# Refining a nanobody against a hemerythrin family protein

The target, a hemerythrin family protein from a Rhodocyclaceae bacterium: MPLIEWNASMATGHMEIDAQHTVLVAILNRLHDSIQAGEGEATTALVLKELIEYTRYHFRSEEALMVHIPSEVAQAHKNNHARLIQQVREFEAQCERGEIHPSELLDFLKDWLLLHITGTDKQLASALNKERQPA

The starting nanobody: EVQLVESGGGLVQAGGSLRLSCAASGFILEIFSTYWYRQAPGKEREWVAAISSSGSTLYADSVKGRFTISRDNSKNTVYLQMNSLKPEDTAVYYCNVFALDEDGGAGDYWGQGTQVTVSS

Folding the sequences together gives this model.
């Protein structure tokens, strides 16, 4: 069973954001599968690194789209991105030192990324769609 | 309406203990991650501890082994048990939840904070 099952209610209506969200969910599920299968610390660490790197890429893609929305909304979104990245760096370091298990980090990433996919990025997609519509 | 109210702060001597509470209304804490932050005078607000929806816990290096975060779902309250307190722990402690509001918008919710002062 996947940790997160993609469904239509998760779609933001923005094609590129939605495509990247499906990739994020796939990598998150792959991390879950690696842990459940007991694939070993080195393999699980590589999948975790892939998830974190793709998350950074996804955030950069979203920030590039924000040139068309009000600066206060854009800045709030960027601040939320920066806060997650800072926290994930600390969590990853603890995991590399063997102080926490990757499954504990997965729980936080799931909570946070799912909220971003279903809430924050829907707000962004909605703002982008309003920018394109004539008065 | 979402509200977070911290309590349990105060003055304590080094080596002592305090238990902070973060009571929530307007949403169920169990379905989100909850965070404790602190801010000392003249410093940036820093993360202290977190508890996930599934109950996993994480701690900043500076407090690991001394602080314990927990959640009581029946009281919709998150706690921070602080042991072996040091003067460096003196700060205003904030409860934080990043949650989805009823309109589908994500938002940061913060309490007003509770002061912890550790005397040497």
């Amino acid at each position: 069973m996947p940790l997160i099952e993609w469904n239509a209610s998760m779609a933001t209506g923005h094609m590129e954001i939605d495509a990247q969200h499906t990739v994020l969910v796939a990598i998150l599920n792959r991390l879950h599968d690696s842990i459940q299968a007991g694939e070993g610390e080195a393999t699980t660490a590589l999948v975790l690194k892939e998830l974190i790197e793709y998350t950074r890429y996804h955030f950069r893609s979203e920030e590039a789209l924000m040139v068309h929305i009000p600066s206060e909304v854009a800045q709030a979104h960027k601040n939320n991105h920066a806060r997650l990245i800072q926290q994930v760096r600390e969590f990853e370091a603890q995991c590399e030192r063997g102080e926490i298990h990757p499954s504990e980090l997965l729980d936080f990433l799931k909570d946070w990324l799912l909220l971003h996919i279903t809430g924050t990025d829907k707000q962004l997609a909605s703002a982008l769609n309003k920018e394109r519509q004539p008065a | 309406e979402v509200q977070l109210v911290e309590s349990g702060g105060g003055l304590v001597q080094a080596g002592g203990s305090l238990r902070l509470s973060c009571a929530a209304s307007g949403f169920i804490l169990e379905i989100f991650s909850t965070y404790w932050y602190r801010q000392a005078p003249g410093k940036e607000r820093e993360w202290v501890a977190a508890i996930s929806s599934s109950g996993s816990t994480l701690y900043a290096d500076s407090v690991k082994g001394r602080f314990t975060i927990s959640r009581d779902n029946s009281k919709n309250t998150v706690y921070l048990q602080m042991n072996s307190l040091k003067p460096e722990d003196t700060a205003v402690y904030y409860c934080n939840v990043f949650a989805l509001d009823e309109d589908g918008g994500a938002g940061d919710y913060w309490g007003q904070g509770t002061q912890v002062t550790v005397s040497s």

The site was a largely helical surface where the target's F91, I100, F108, W112 and L115 lay among polar and charged residues. The nanobody's CDR2 covered F108 and the acidic D107 and D111, while CDR3 reached L115, Q123 and R83.

Every structure and outcome here was computed, not measured. Numbering runs sequentially along each chain. All swaps were in the binder, and each candidate was compared with the parent, the best design up to that point.

## F98→Q and G104→T

This CDR3 pair ranked better than the starting design. F98 had rested against the target's N80, W112 and L115, and glutamine kept only L115. The binder's G104 had just grazed T118 and G119, whereas threonine made a backbone hydrogen bond to Q123. That bond may have helped, but the swaps were not separated. Both carried forward.

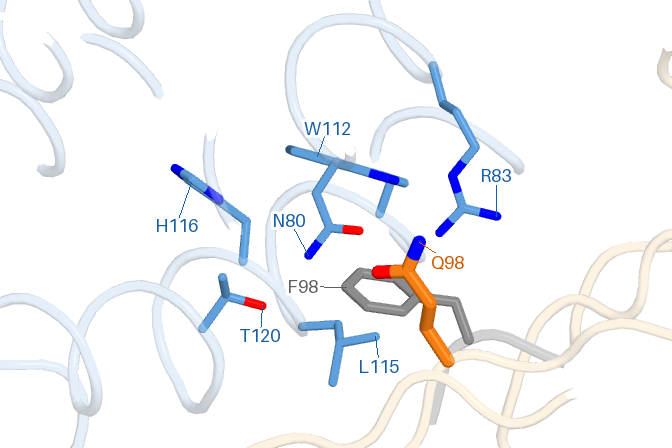
F98→Q near the target's N80, W112 and L115, with the old side chain gray, the new one orange and target residues blue. In every panel, a dashed line is a polar contact in that particular model; a bond that most other predictions lack is treated as absent in the text.

## A50→Y, S56→N and Q98→Y

The modelled interaction was about as strong as before. In CDR2, Y50 touched the target's F108 as alanine had, and N56 kept the hydrogen bond to D107 but lost serine's packing. In CDR3, Y98 added contact with the target's W112 and a hydrogen bond to T120. The binder's Y35 gained contact with F108 as S33 and S52 lost it, so gains and losses may have cancelled. The parent stayed.

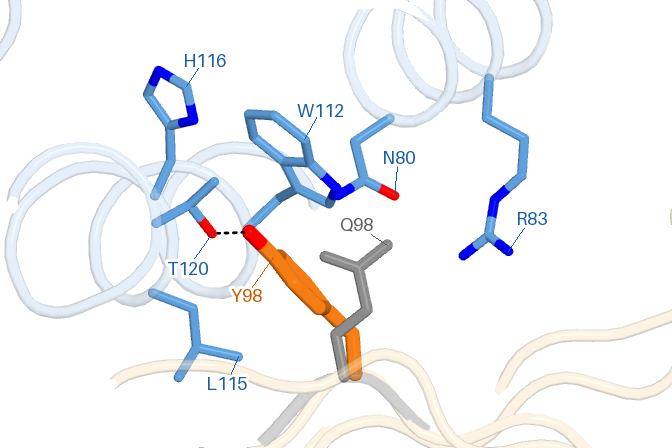
Q98→Y beside the target's W112, L115 and T120.

## S54→N and S56→E

The candidate ranked far worse, with no reliable placement on the target. Both CDR2 serines had hydrogen-bonded to the target's D107, and S56 also lay against its E104. A glutamate there would plausibly be repelled, though N54 may have contributed.

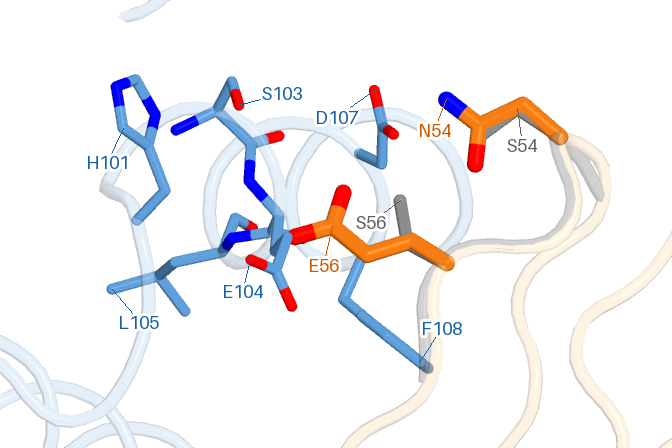
S54→N and S56→E laid onto the parent's pose, near the target's E104, D107 and F108.

## S52→N

This lone CDR2 swap was predicted to destabilize the complex severely. Serine had nestled against the target's D107 and F108, while asparagine touched F108 and D111. The binder's S33 lost both its F108 contact and its hydrogen bond to D111, and S56 came away from the target's E104. Even a modestly larger side chain seemed to crowd its neighbours.

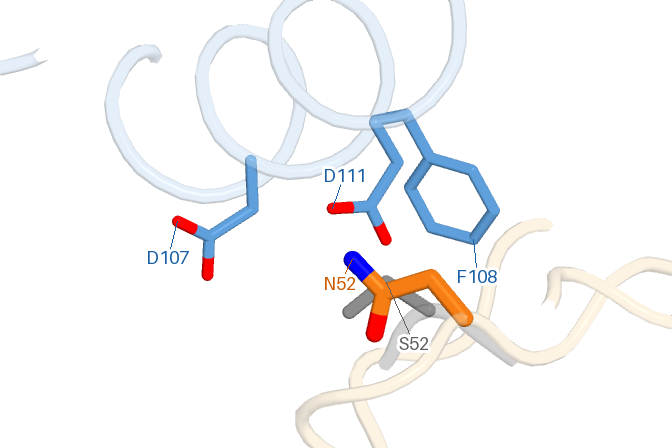
S52→N among the target's D107, F108 and D111.

## Y35→F, S52→R and S56→H

With these three, the modelled interaction became much weaker, and no trustworthy pose emerged. Y35 in CDR1 had leaned on the target's Q87, and the two serines on D107. Arginine might seem suited to an acidic patch, but it may have been too bulky for position 52. The other swaps could also have been responsible.

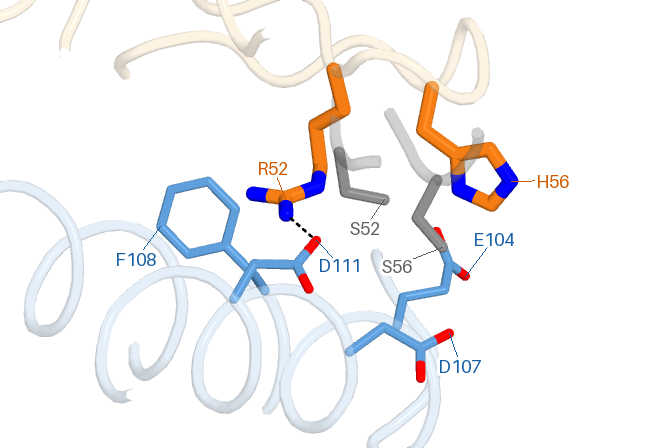
S52→R and S56→H near the target's E104, D107, F108 and D111.

## S52→E

Glutamate at 52 ranked far worse than serine, and the binding pose became uncertain. It brought bulk and negative charge to a spot beside the target's D107 and F108. Since neutral, positive and negative replacements had all accompanied large losses, size was the simplest shared explanation.

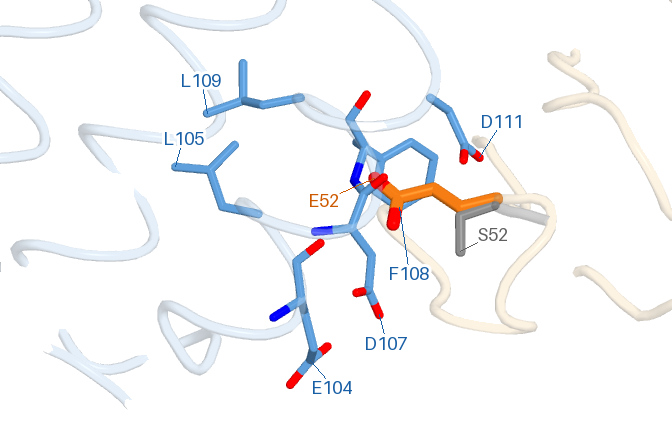
S52→E laid onto the parent's pose, near the target's D107, F108 and D111.

## S33→M, S53→Y and L58→I

Together these were predicted to destabilize the complex greatly. M33 in CDR1 reached the target's W112 but gave up serine's hydrogen bond to D111. In CDR2, Y53 bonded to D111's backbone in place of serine's bonding to that residue, and I58 kept the target's F91 and F108 but lost I100. The binder's S52 and S54 shifted from D107 to D111, and Y37 lost its bond to Q87. Larger residues may have displaced the serine network, though no swap was isolated.

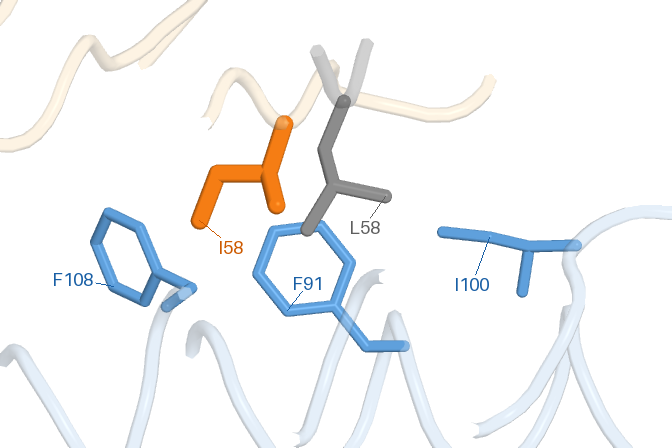
L58→I against the target's F91, I100 and F108.

## L100→F and T104→G

The ranking was essentially unchanged. In CDR3, phenylalanine extended leucine's contact with the target's L115 to T118 and G119, while the return to glycine removed the backbone bond to Q123. The effects could have offset each other, or both been small. Neither swap was kept.

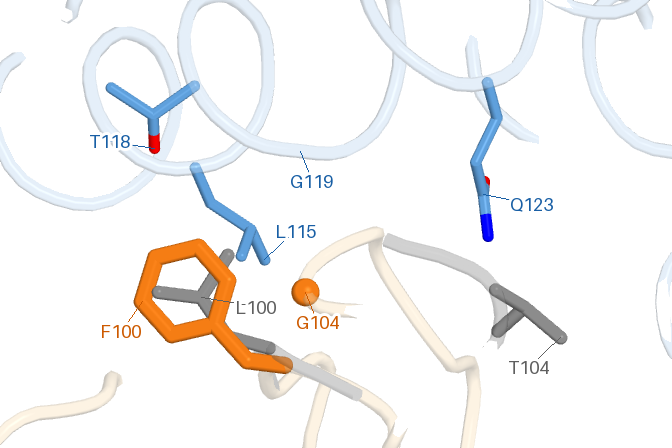
L100→F and T104→G beside the target's L115, T118, G119 and Q123.

## L58→K

The modelled interaction weakened sharply, and the candidate found no dependable pose. This CDR2 leucine had sat against the target's F91, I100 and F108. Burying a charge among such nonpolar residues is costly, which probably explained the loss.

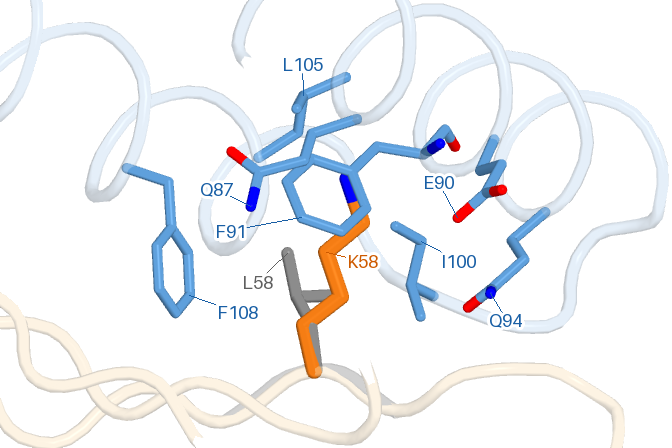
L58→K laid onto the parent's pose, near the target's F91, I100 and F108.

## G105→R

This CDR3 swap was predicted to stabilize the complex. Glycine had brushed the target's G119 and Q123, arginine only brushed Q123, and the binder's W47 lost contact with E90. The contacts did not explain the gain. Arginine may have restrained the loop or complemented the acidic surface from a distance. The candidate became the new parent.

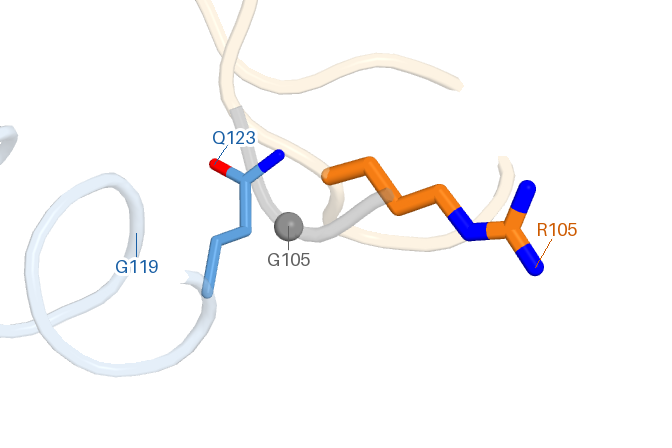
G105→R near the target's G119 and Q123.

## A50→G, S54→M and Y59→N

This CDR2 trio ranked worse. Glycine nearly lost alanine's contact with the target's F108, and methionine touched D107 without serine's hydrogen bond. N59 retained the backbone bond to the target's Q94, although the binder's K64 lost its own. New contacts from the binder's Y35 and W47 apparently did not compensate.

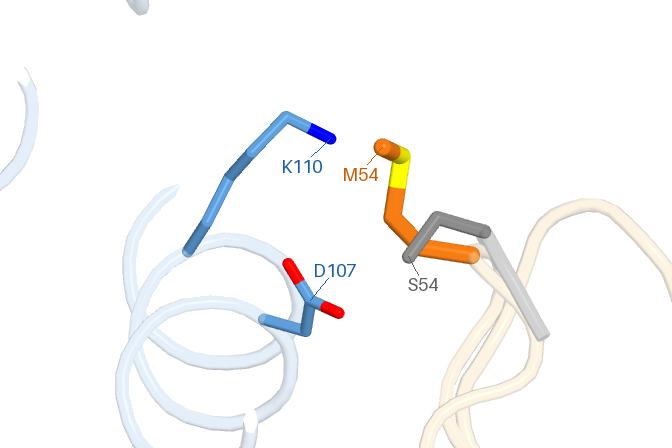
S54→M beside the target's D107 and K110.

## I28→T, L58→I and Y59→R

The modelled interaction grew stronger, and all three swaps passed into the parent. Position 28 in CDR1 made no lasting target contact either way. I58 preserved leucine's contacts with the target's F91, I100 and F108, and R59 kept the backbone bond to Q94. The binder's W47 regained the target's E90, though D61 came near that like charge. Extra positive charge may have suited the surface, but the contacts singled out no cause.

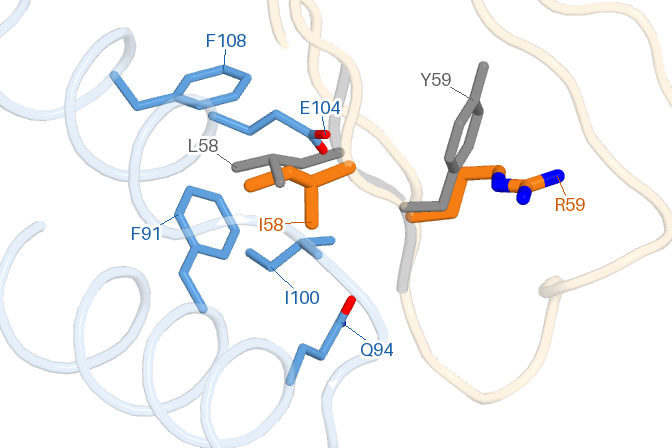
L58→I and Y59→R near the target's F91, Q94, I100 and F108.

## D108→N

The candidate ranked far below its parent. The binder's D108, in CDR3, had formed a salt bridge with the target's R83. Asparagine has a similar shape but no charge, and it bonded to the target's E16 instead, in a different pose. The salt bridge therefore seemed to help fix the nanobody's orientation.

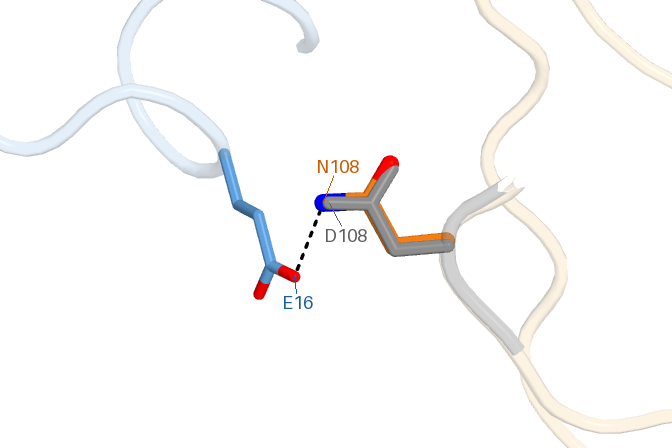
D108→N near the target's E16, with the parent laid onto the candidate's pose.

## S54→E

A large destabilization was predicted for this CDR2 swap. Glutamate gained a salt bridge with the target's K110, but lost serine's hydrogen bond to D107 and sat close to the negative D111. The new ion pair apparently could not pay for the lost bond and the repulsion.

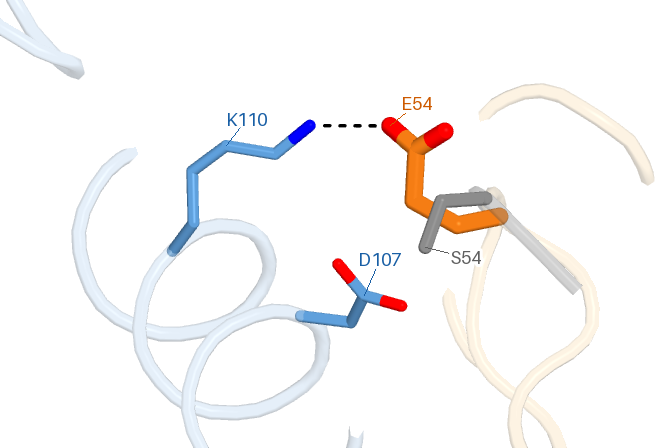
S54→E beside the target's D107 and K110.

## F32→Y and L100→F

This candidate ranked about level with the parent, which stayed. In CDR1, tyrosine settled against the target's L115, which phenylalanine had only skimmed. The binder's F100 again spread from L115 onto T118 and G119. In both candidates that carried it, the wider contact brought no net gain.

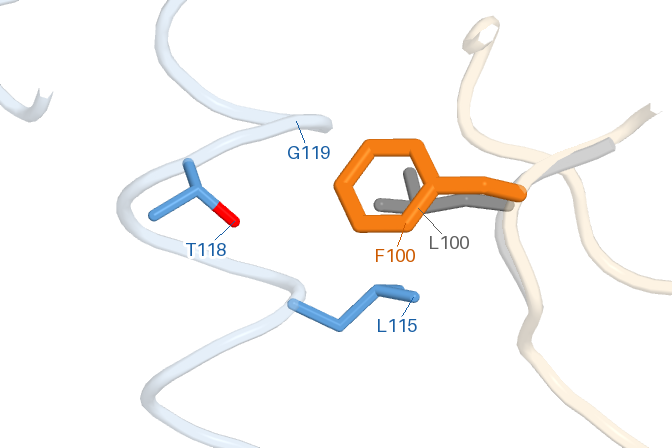
L100→F against the target's L115, T118 and G119.

## Y35→A and R59→H

The modelled interaction was far weaker, with no credible pose. Alanine removed the ring that had rested on the target's Q87, possibly leaving a gap. Position 59 had bonded to Q94 through its backbone as tyrosine, asparagine and arginine alike. That made Y35→A the likelier cause, though it was not tested alone.

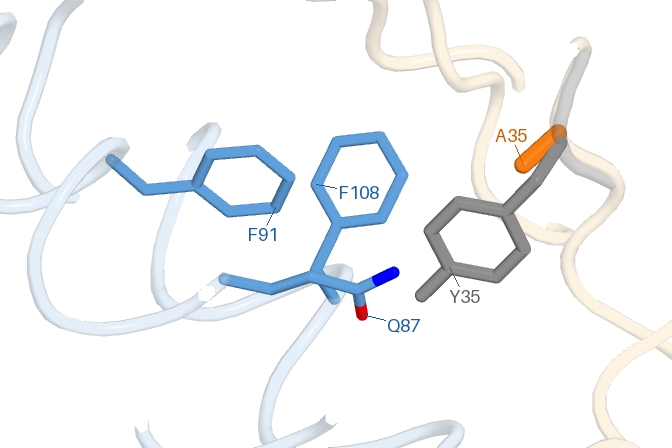
Y35→A laid onto the parent's pose, near the target's Q87, F91 and F108.

## A50→L and S56→H

These CDR2 swaps ranked worse. L50 reached the target's F91 as well as F108, and H56 kept the hydrogen bond to D107 but no longer packed against it. The binder's S33 and I58 lost F108, despite gains by Y35 there and by Y37 and N96 at the target's R83. The fit around F108 may have been disturbed, though the candidate with tyrosine at 50 had held level, so bulk alone was not an explanation.

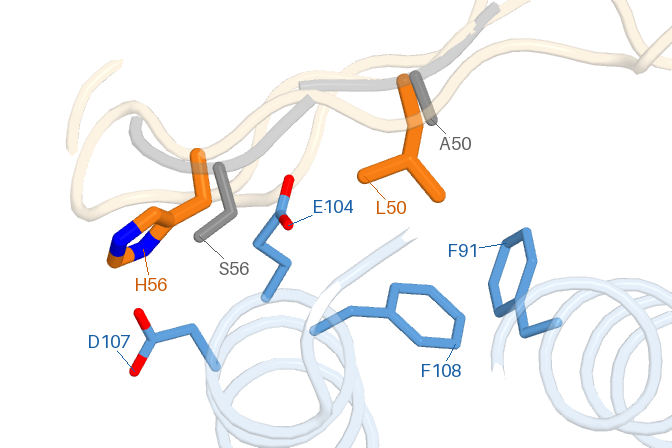
A50→L and S56→H near the target's F91, E104, D107 and F108.

## The resulting design

The best design overall: EVQLVESGGGLVQAGGSLRLSCAASGFTLEIFSTYWYRQAPGKEREWVAAISSSGSTIRADSVKGRFTISRDNSKNTVYLQMNSLKPEDTAVYYCNVQALDEDTRAGDYWGQGTQVTVSS

It carried I28→T, L58→I, Y59→R, F98→Q, G104→T and G105→R. It ranked far better than the start, with a confidently predicted interface that kept most of the original contacts.

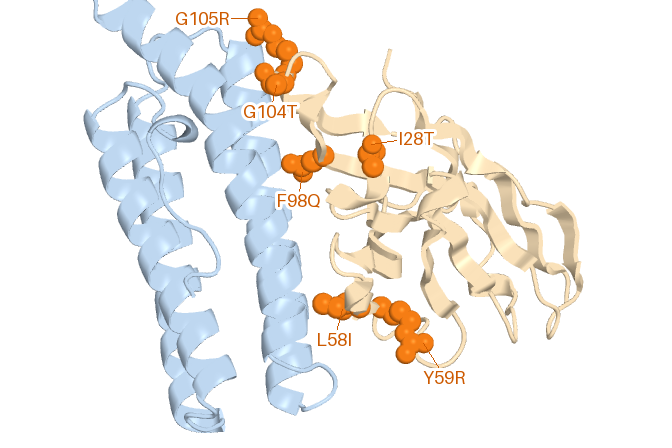
The final complex, with the target pale blue, the binder pale orange and side chains that differ from the start as orange spheres.

## What this target wants from a binder

The predictions favor small hydroxyl side chains facing the target's D107, F108 and D111, supplied by the binder's serines at 33, 52, 53, 54 and 56. The evidence was clearest at 52 and 54, where single swaps ranked far worse. Bulk at 52 and new negative charge along this stretch are best avoided.

They also favor leucine or isoleucine at binder position 58, rather than a charged residue, against the target's F91, I100 and F108. Nearby, the binder's W47 and A50 completed the nonpolar contact, and Y35 looked worth keeping against the target's Q87.

At the edges, the models favor an acid at binder position 108 to pair with the target's R83, and arginine at binder position 105, for reasons that stayed unclear. The binder's D61 and K64 paired with the target's R97 and E99, and its L100 covered L115, where added aromatic contact showed no predicted benefit. Overall, the predictions favor preserving the close CDR2 fit and seeking gains around its margins.